The target was a MerR family transcriptional regulator from Mammaliicoccus sciuri.

Target sequence: MYYLKKSFYYLHIDLFCTINSINMYSYWRSSKLFIGEVSKITNLPIKTLRFYEEKGLISPDYRNESNKRVYSEENIRWITFVKHLRGTGMALKEIKEFKFLVEKGETTKYKRLEMLEKQRLLTIKQLEQKKEELDHIIYKIGMLRD

Starting minibinder sequence: LKGFESAEDVVEALSDALGALGSNSEESVRAATKAFLSENGFPVTEEELTEFNRLLDAYLDAEDDEKAARLAALEAFLNR

In silico complex, binder last:
């Protein structure tokens, strides 16, 4: 269930075409996002975003003349992906490697797939373990209700 | 450091816990931070939590030449 970088570009293009009837002000405003708005959109605390930047997992598009971080929609999509990868327990260095491979383009597609398939299997194992814990709790609840 | 090798490892684990929280409100983040610290052997009062957050922000906002000093301050707090 993973999308190529090209697919994410198409979504961005579609959004631009959709808001074309609005005006260029709306487009320019949506392309200039500060960390507070990024936090709202990604549902990640600002501290988590700052830590991800400190570790090289994410970066803003640039810093403006007031030294505030400015993010693009492309940055938002990447940050959201990083959020999910960290949520599965993927190591920081592996996410950095994945980022590097994405930047290299289509020639790294199968390596990127291999990395995500490995993570899928690990995530399935985690889910199975949590299911066992839940089943035990459900059993104990049933015992107390009887 | 209660099973962590460094204060940086504590910050990483905290960042993961906060990223998994499903909320970005300051109240939820503060409560989750307090719970994380307690669960990992660093119980704090509300006043101590405020100081922890100040030290964490100082670390995250520090220039490269100040990062080590800010991290050391955070480590000293955790080892109190």
């Amino acid at each position: 269930m993973y999308y190529l970088k090209k697919s994410f570009y198409y979504l961005h293009i579609d959004l631009f075409c959709t808001i074309n009837s609005i005006n260029m002000y709306s487009y320019w405003r949506s392309s200039k996002l500060f960390i507070g708005e990024v936090s709202k959109i990604t549902n990640l605390p600002i501290k988590t975003l700052r830590f991800y930047e400190e570790k090289g997992l994410i970066s803003p598009d640039y810093r403006n003349e007031s030294n505030k971080r400015v993010y693009s929609e492309e940055n938002i999509r990447w940050i959201t992906f990083v959020k999910h990868l960290r949520g599965t327990g993927m190591a920081l260095k592996e996410i950095k490697e994945f980022k590097f491979l994405v930047e290299k383009g289509e020639t790294t597609k199968y390596k990127r797939l291999e990395m995500l398939e490995k993570q899928r299997l690990l995530t399935i194992k985690q889910l199975e373990q949590k299911k066992e814990e839940l089943d035990h709790i459900i059993y104990k609840i049933g015992m107390l209700r009887d | 450091l209660k099973g962590f090798e460094s204060a940086e490892d504590v910050v990483e684990a905290l960042s993961d816990a906060l990223g998994a929280l499903g909320s970005n409100s300051e109240e939820s983040v503060r409560a989750a931070t307090k719970a994380f610290l307690s669960e990992n052997g660093f119980p704090v009062t509300e006043e101590e939590l405020t100081e922890f957050n100040r030290l964490l922000d100082a670390y995250l906002d520090a220039e490269d030449d100040e990062k080590a000093a800010r991290l050391a301050a955070l480590e000293a707090f955790l080892n109190r």

All the structures and outcomes that follow were computed, and none was measured in an experiment.

## Design 1: position 19

The first swap, G to A at position 19 in the binder's first helix, was predicted to strengthen binding. G19 had only grazed the target's L44, T48 and K83, and A19 kept those light contacts while also reaching Y52. The added methyl group may have filled a little space, and alanine generally suits a helix better than glycine. This became the working design.

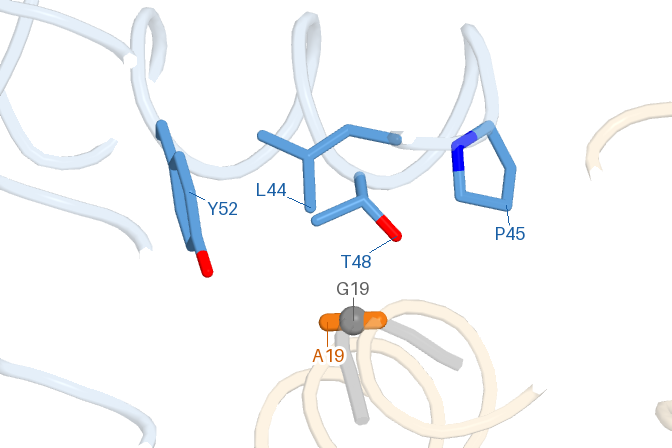
G to A at position 19, with the old side chain in gray, the new one in orange and the target's L44, P45, T48 and Y52 in blue. These views use one predicted model apiece and draw its polar contacts as dashes; the text goes by what most predictions agree on, which may be fewer bonds.

## Design 2: position 57

With D to Q at position 57, in helix 3, predicted affinity was lower. D57 had formed salt bridges with the target's K47 and R50, whereas the neutral Q57 offered only a hydrogen bond to K47. Pairing with both positive residues seemed to matter, so D57 stayed.

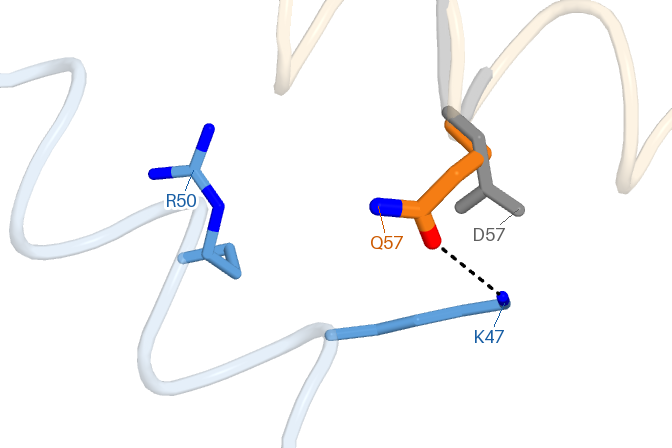
D to Q at position 57, beside the target's K47 and R50.

## Design 3: position 53

N to Q at position 53, also in helix 3, came out behind in the prediction. The old and new amides each just brushed the target's K47, so the contacts left the loss unexplained. N53 was retained.

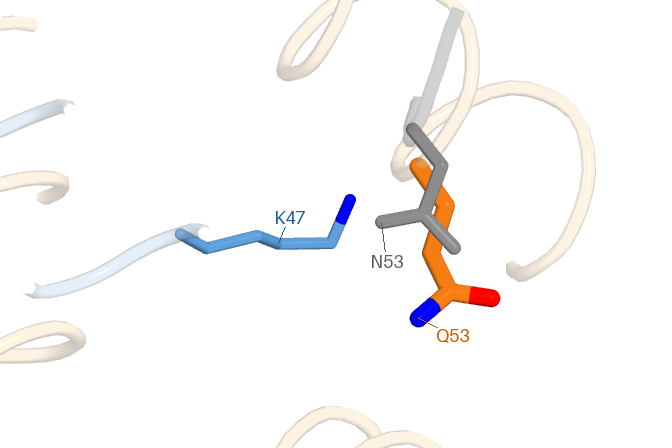
N to Q at position 53, near the target's K47.

## Design 4: position 12

Swapping E to A at position 12, in helix 1, was predicted to destabilize the complex. E12 had lain against the target's F51 and L92 and made a salt bridge with R86, but A12 reached only F51. The cost could have come from lost bulk, lost charge or both. The swap was dropped.

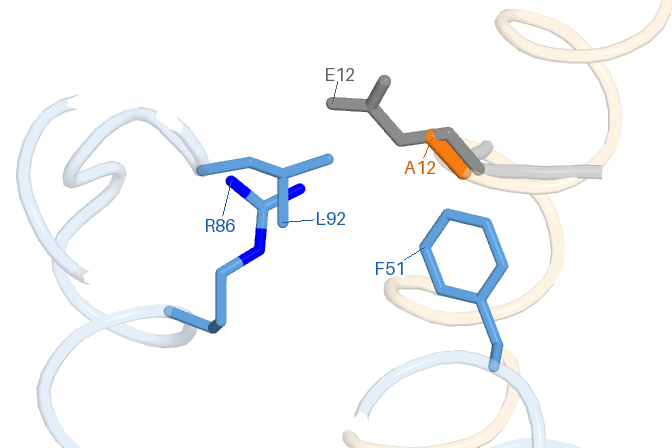
E to A at position 12, with the target's F51, R86 and L92.

## Design 5: position 57

D to E at position 57 was inferior by the score. The longer glutamate held on to the target's R50 but lost the salt bridge to K47. Negative charge alone was apparently not enough, and aspartate's shorter reach probably placed it where both partners could share it. D57 remained.

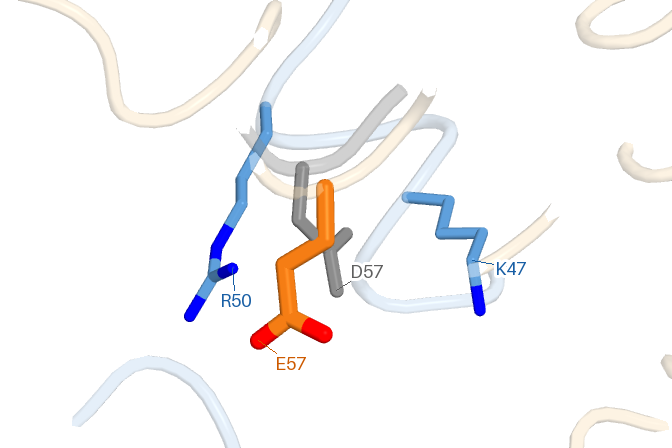
D to E at position 57, alongside the target's K47 and R50.

## Design 6: position 23

S to G at position 23, in the loop after helix 1, left predicted affinity about level. Either residue only skimmed the target's N43 and P45. The neighboring binder residue G22 lost its backbone hydrogen bond to N43, at no evident net cost. The working design kept S23.

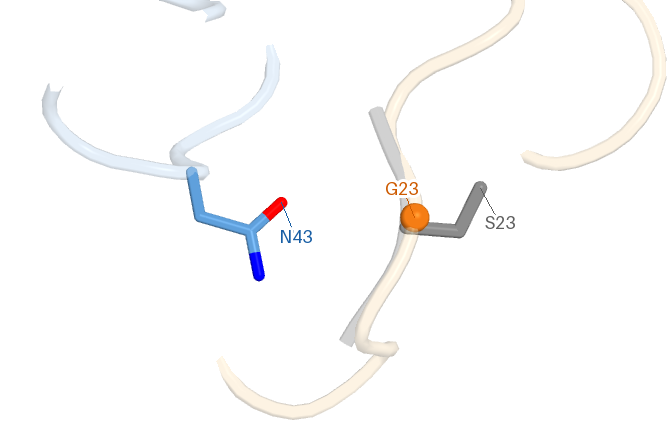
S to G at position 23, next to the target's N43.

## Design 7: position 60

L to M at position 60, in helix 3, was predicted to weaken binding, and was set aside. L60 had rested on the target's R50 and F51, and M60 touched those and K47 as well, so no lost contact accounted for the result. Perhaps the branched leucine fitted more snugly than the flexible methionine.

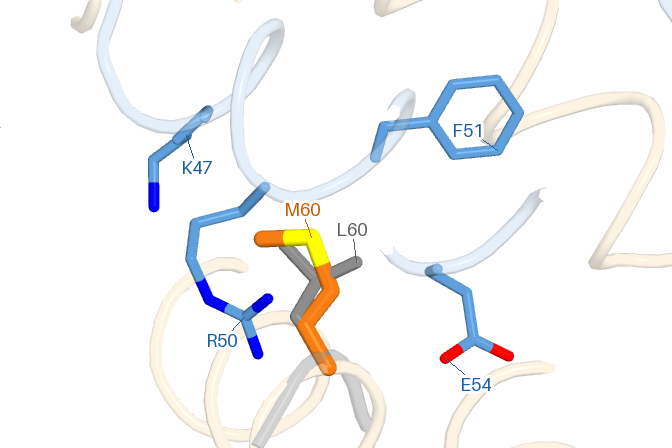
L to M at position 60, among the target's K47, R50, F51 and E54.

## Design 8: position 57

D to I at position 57 came out far behind in the prediction, and was discarded. The variant had no reliable bound arrangement, so its contacts could not be read. Isoleucine cannot replace aspartate's salt bridges to the target's K47 and R50, and it probably left those charges facing a greasy side chain.

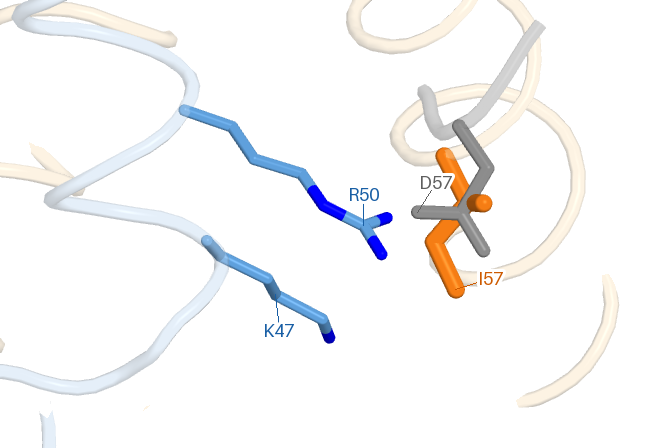
D to I at position 57, by the target's K47 and R50.

## Design 9: positions 23 and 60

This design combined S to T at position 23 with L to K at position 60, and its predicted affinity was far lower. It could not be placed on the target with confidence. S23 had been peripheral, while L60 had sat on the target's R50 and F51, where a lysine would bring positive charge close to R50 and K47. That was a plausible cause, but neither swap was tested alone, and neither was kept.

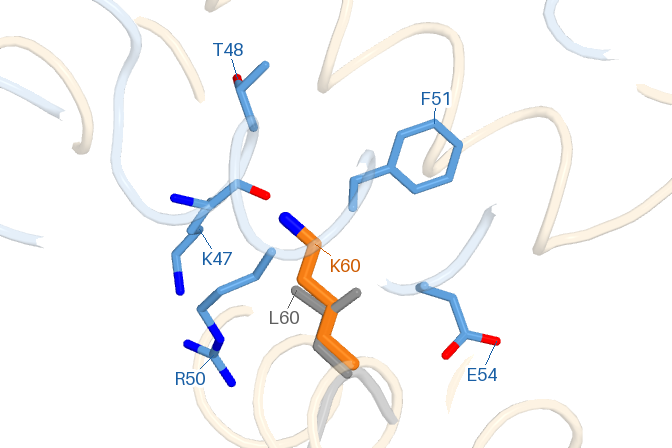
L to K at position 60, laid onto the earlier design's pose, with the target's K47, T48, R50, F51 and E54.

## Design 10: positions 18 and 57

L to K at position 18, together with D to Q at position 57, was predicted to destabilize the complex greatly. No trustworthy pose emerged, and both swaps were dropped. Q57 alone had done less harm, which suggested that K18 added to the damage. It put a charge in helix 1 where leucine had lightly touched the target's P45 and T48.

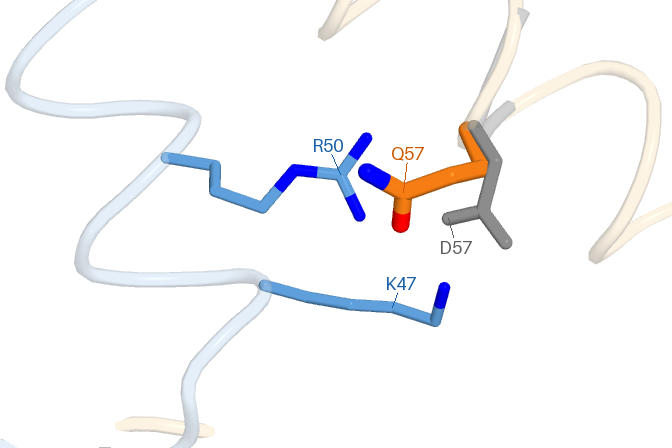
D to Q at position 57, overlaid on the earlier design's pose, near the target's K47 and R50.

## Design 11: position 61

D to E at position 61, in helix 3, made little difference to the score. E61 preserved the salt bridge with the target's R50, leaned against that residue and also paired with R69. The extra contacts brought no clear gain, suggesting that either acid would serve here. D61 stayed.

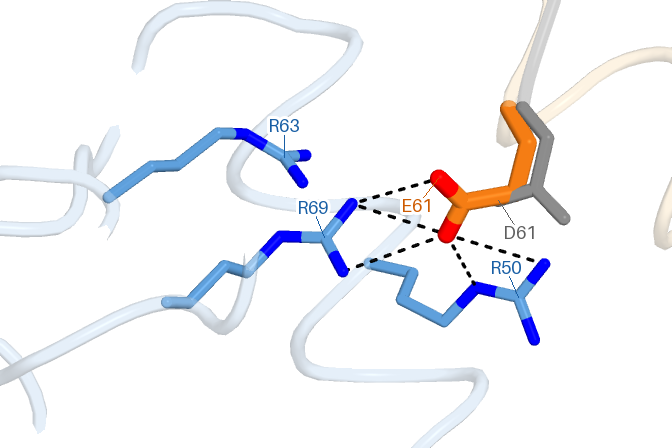
D to E at position 61, with the target's R50, R63 and R69.

## Design 12: positions 12 and 19

E to L at position 12 and A to I at position 19 together came out ahead in the prediction. L12 gave up the salt bridge with the target's R86 but nestled against F51, R86 and L92. I19 pressed on the target's L44 and K83, which alanine had only grazed. Elsewhere, the binder's N53 gained a hydrogen bond to K47, while its S15 eased away from F51 and its L56 from K47.

Better nonpolar packing from helix 1 was a likely explanation, though neither swap could be credited alone. The salt bridge from position 12 was evidently dispensable in this combination, hinting that A12 had suffered from its small size. Both swaps entered the working design.

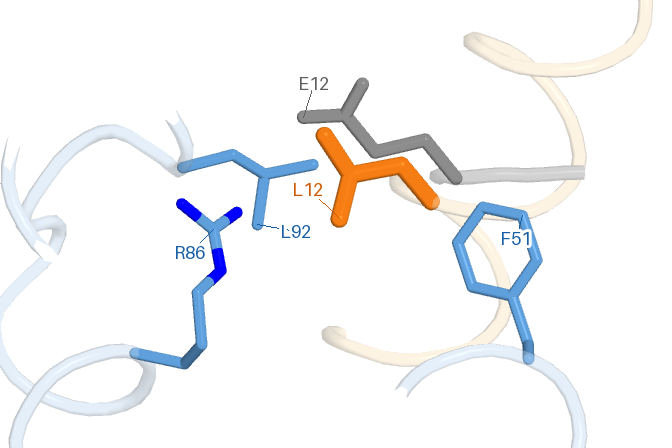
E to L at position 12, beside the target's F51, R86 and L92.

## Design 13: position 11

Predicted affinity was lower after V to A at position 11, in helix 1. A11 still met the target's F51, and the binder's L60 gained contact with E54, so the contacts gave no clear reason. Valine may simply have covered more of the aromatic ring. It was retained.

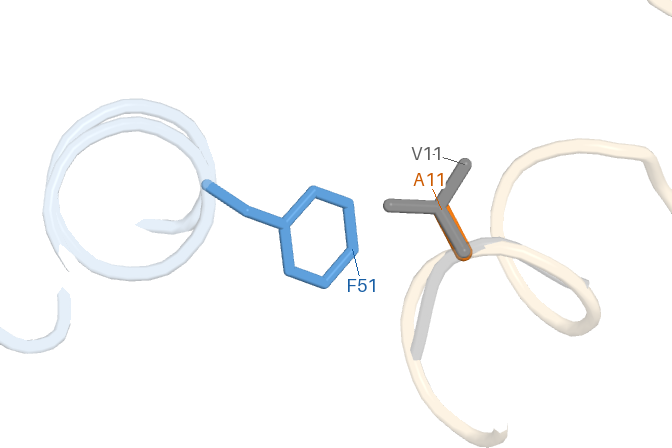
V to A at position 11, against the target's F51.

## Design 14: position 61

D to R at position 61 was far inferior by the score, and was rejected. The prediction settled on no dependable binding mode. D61 had paired with the target's R50, so reversing the charge presumably turned attraction into repulsion, consistent with glutamate having been tolerated.

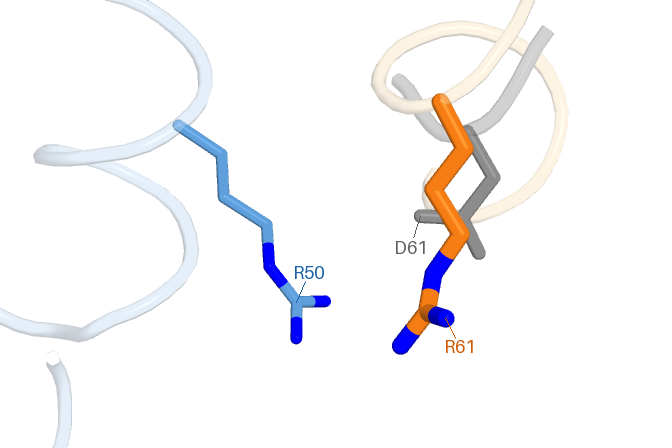
D to R at position 61, near the target's R50.

## Design 15: positions 15 and 29

S to M at position 15 in helix 1, paired with V to Y at position 29 in helix 2, was predicted to weaken binding sharply. Serine had only skirted the target's T48, F51 and Y52, whereas M15 pressed against K47, T48 and F51. Y29 sat on the target's P45, as valine had, and the binder's I19 gained contact with T48.

However, the binder's loop lost its hydrogen bonds from G22 to the target's N43 and from N24 to the side chain and backbone of S39. The added bulk may have pushed the loop out of place, though which swap was responsible was unclear. Neither was carried forward.

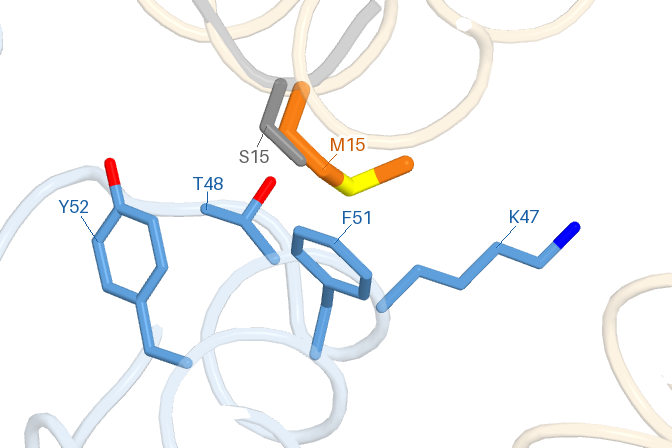
S to M at position 15, among the target's K47, T48, F51 and Y52.

## Design 16: position 56

L to Y at position 56, in helix 3, was predicted to stabilize the complex. L56 had been only just in contact with the target's K47, while Y56 lay against both K47 and F51. The larger ring probably spanned a gap, meeting the hydrocarbon stem of the lysine and the aromatic side chain of the phenylalanine. Y56 joined the working design.

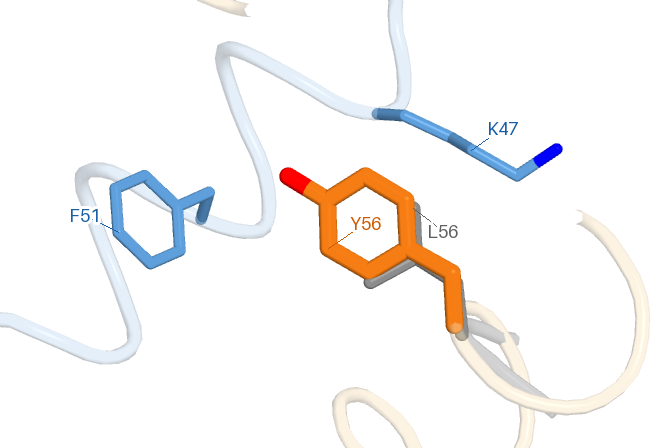
L to Y at position 56, with the target's K47 and F51.

## Design 17: positions 19 and 60

I to T at position 19 with L to A at position 60 fell far behind in the prediction. T19 traded isoleucine's contact with the target's K83 for contact with L44 and a hydrogen bond to Y52. A60 merely brushed R50 and E54, where leucine had covered K47, R50 and F51. The binder's S15 gained contact with F51, and its L18 slipped off P45. Lost nonpolar packing probably outweighed the gains, but the cost could not be divided between the swaps. Both were dropped.

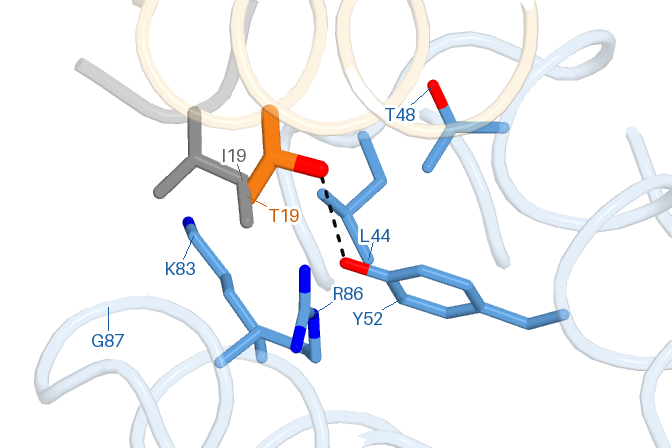
I to T at position 19, with the target's L44, T48, Y52, K83, R86 and G87.

## Design 18: position 57

With D to Y at position 57, predicted affinity was far lower, and the swap was not kept. No credible pose was found. Like isoleucine, tyrosine offered bulk and no negative charge where aspartate had engaged the target's K47 and R50, which probably explained the similar outcome.

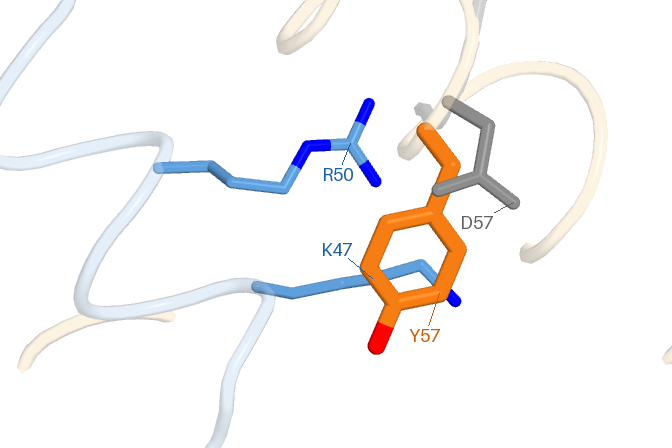
D to Y at position 57, placed on the earlier design's pose, beside the target's K47 and R50.

## The final design

Design 16 was the best overall. It differed from the start by L12, I19 and Y56, came out far ahead of it in the prediction, and had a confidently modelled interface.

Final sequence: LKGFESAEDVVLALSDALIALGSNSEESVRAATKAFLSENGFPVTEEELTEFNRLYDAYLDAEDDEKAARLAALEAFLNR

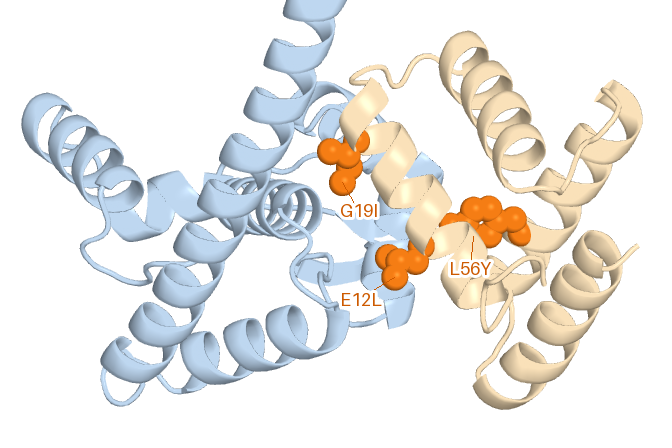
The whole final complex, with the target in pale blue, the binder in pale orange and the side chains that differ from the start as orange spheres.

## What the target wanted

The predictions favored nonpolar and aromatic cover around the target's F51, supplied by the binder's V11, L12, Y56, Y59 and L60. Tyrosine was preferred to leucine at position 56, and leucine to methionine at 60. Position 19 did better with alanine than with glycine, and isoleucine there, against the target's K83, was favored in combination with L12.

They also favored acids facing the target's K47 and R50. Binder position 57 called specifically for aspartate among the residues tried, while 61 accepted aspartate or glutamate. At 53, asparagine was preferred to glutamine.

Other modelled contacts were never tested by single swaps. The binder's E8, D16 and K67 formed salt bridges with the target's K55, R86 and E54, respectively. Its G22 and N24 made hydrogen bonds to N43 and S39, and its L18 and V29 rested on P45.

The predictions argued against replacing D57, putting a positive charge at 61, or shrinking 11 or 12 to alanine. With less certainty, because the swaps came in pairs, they disfavored lysine at 18 or 60, threonine at 19 with alanine at 60, and added bulk at 15 and 29.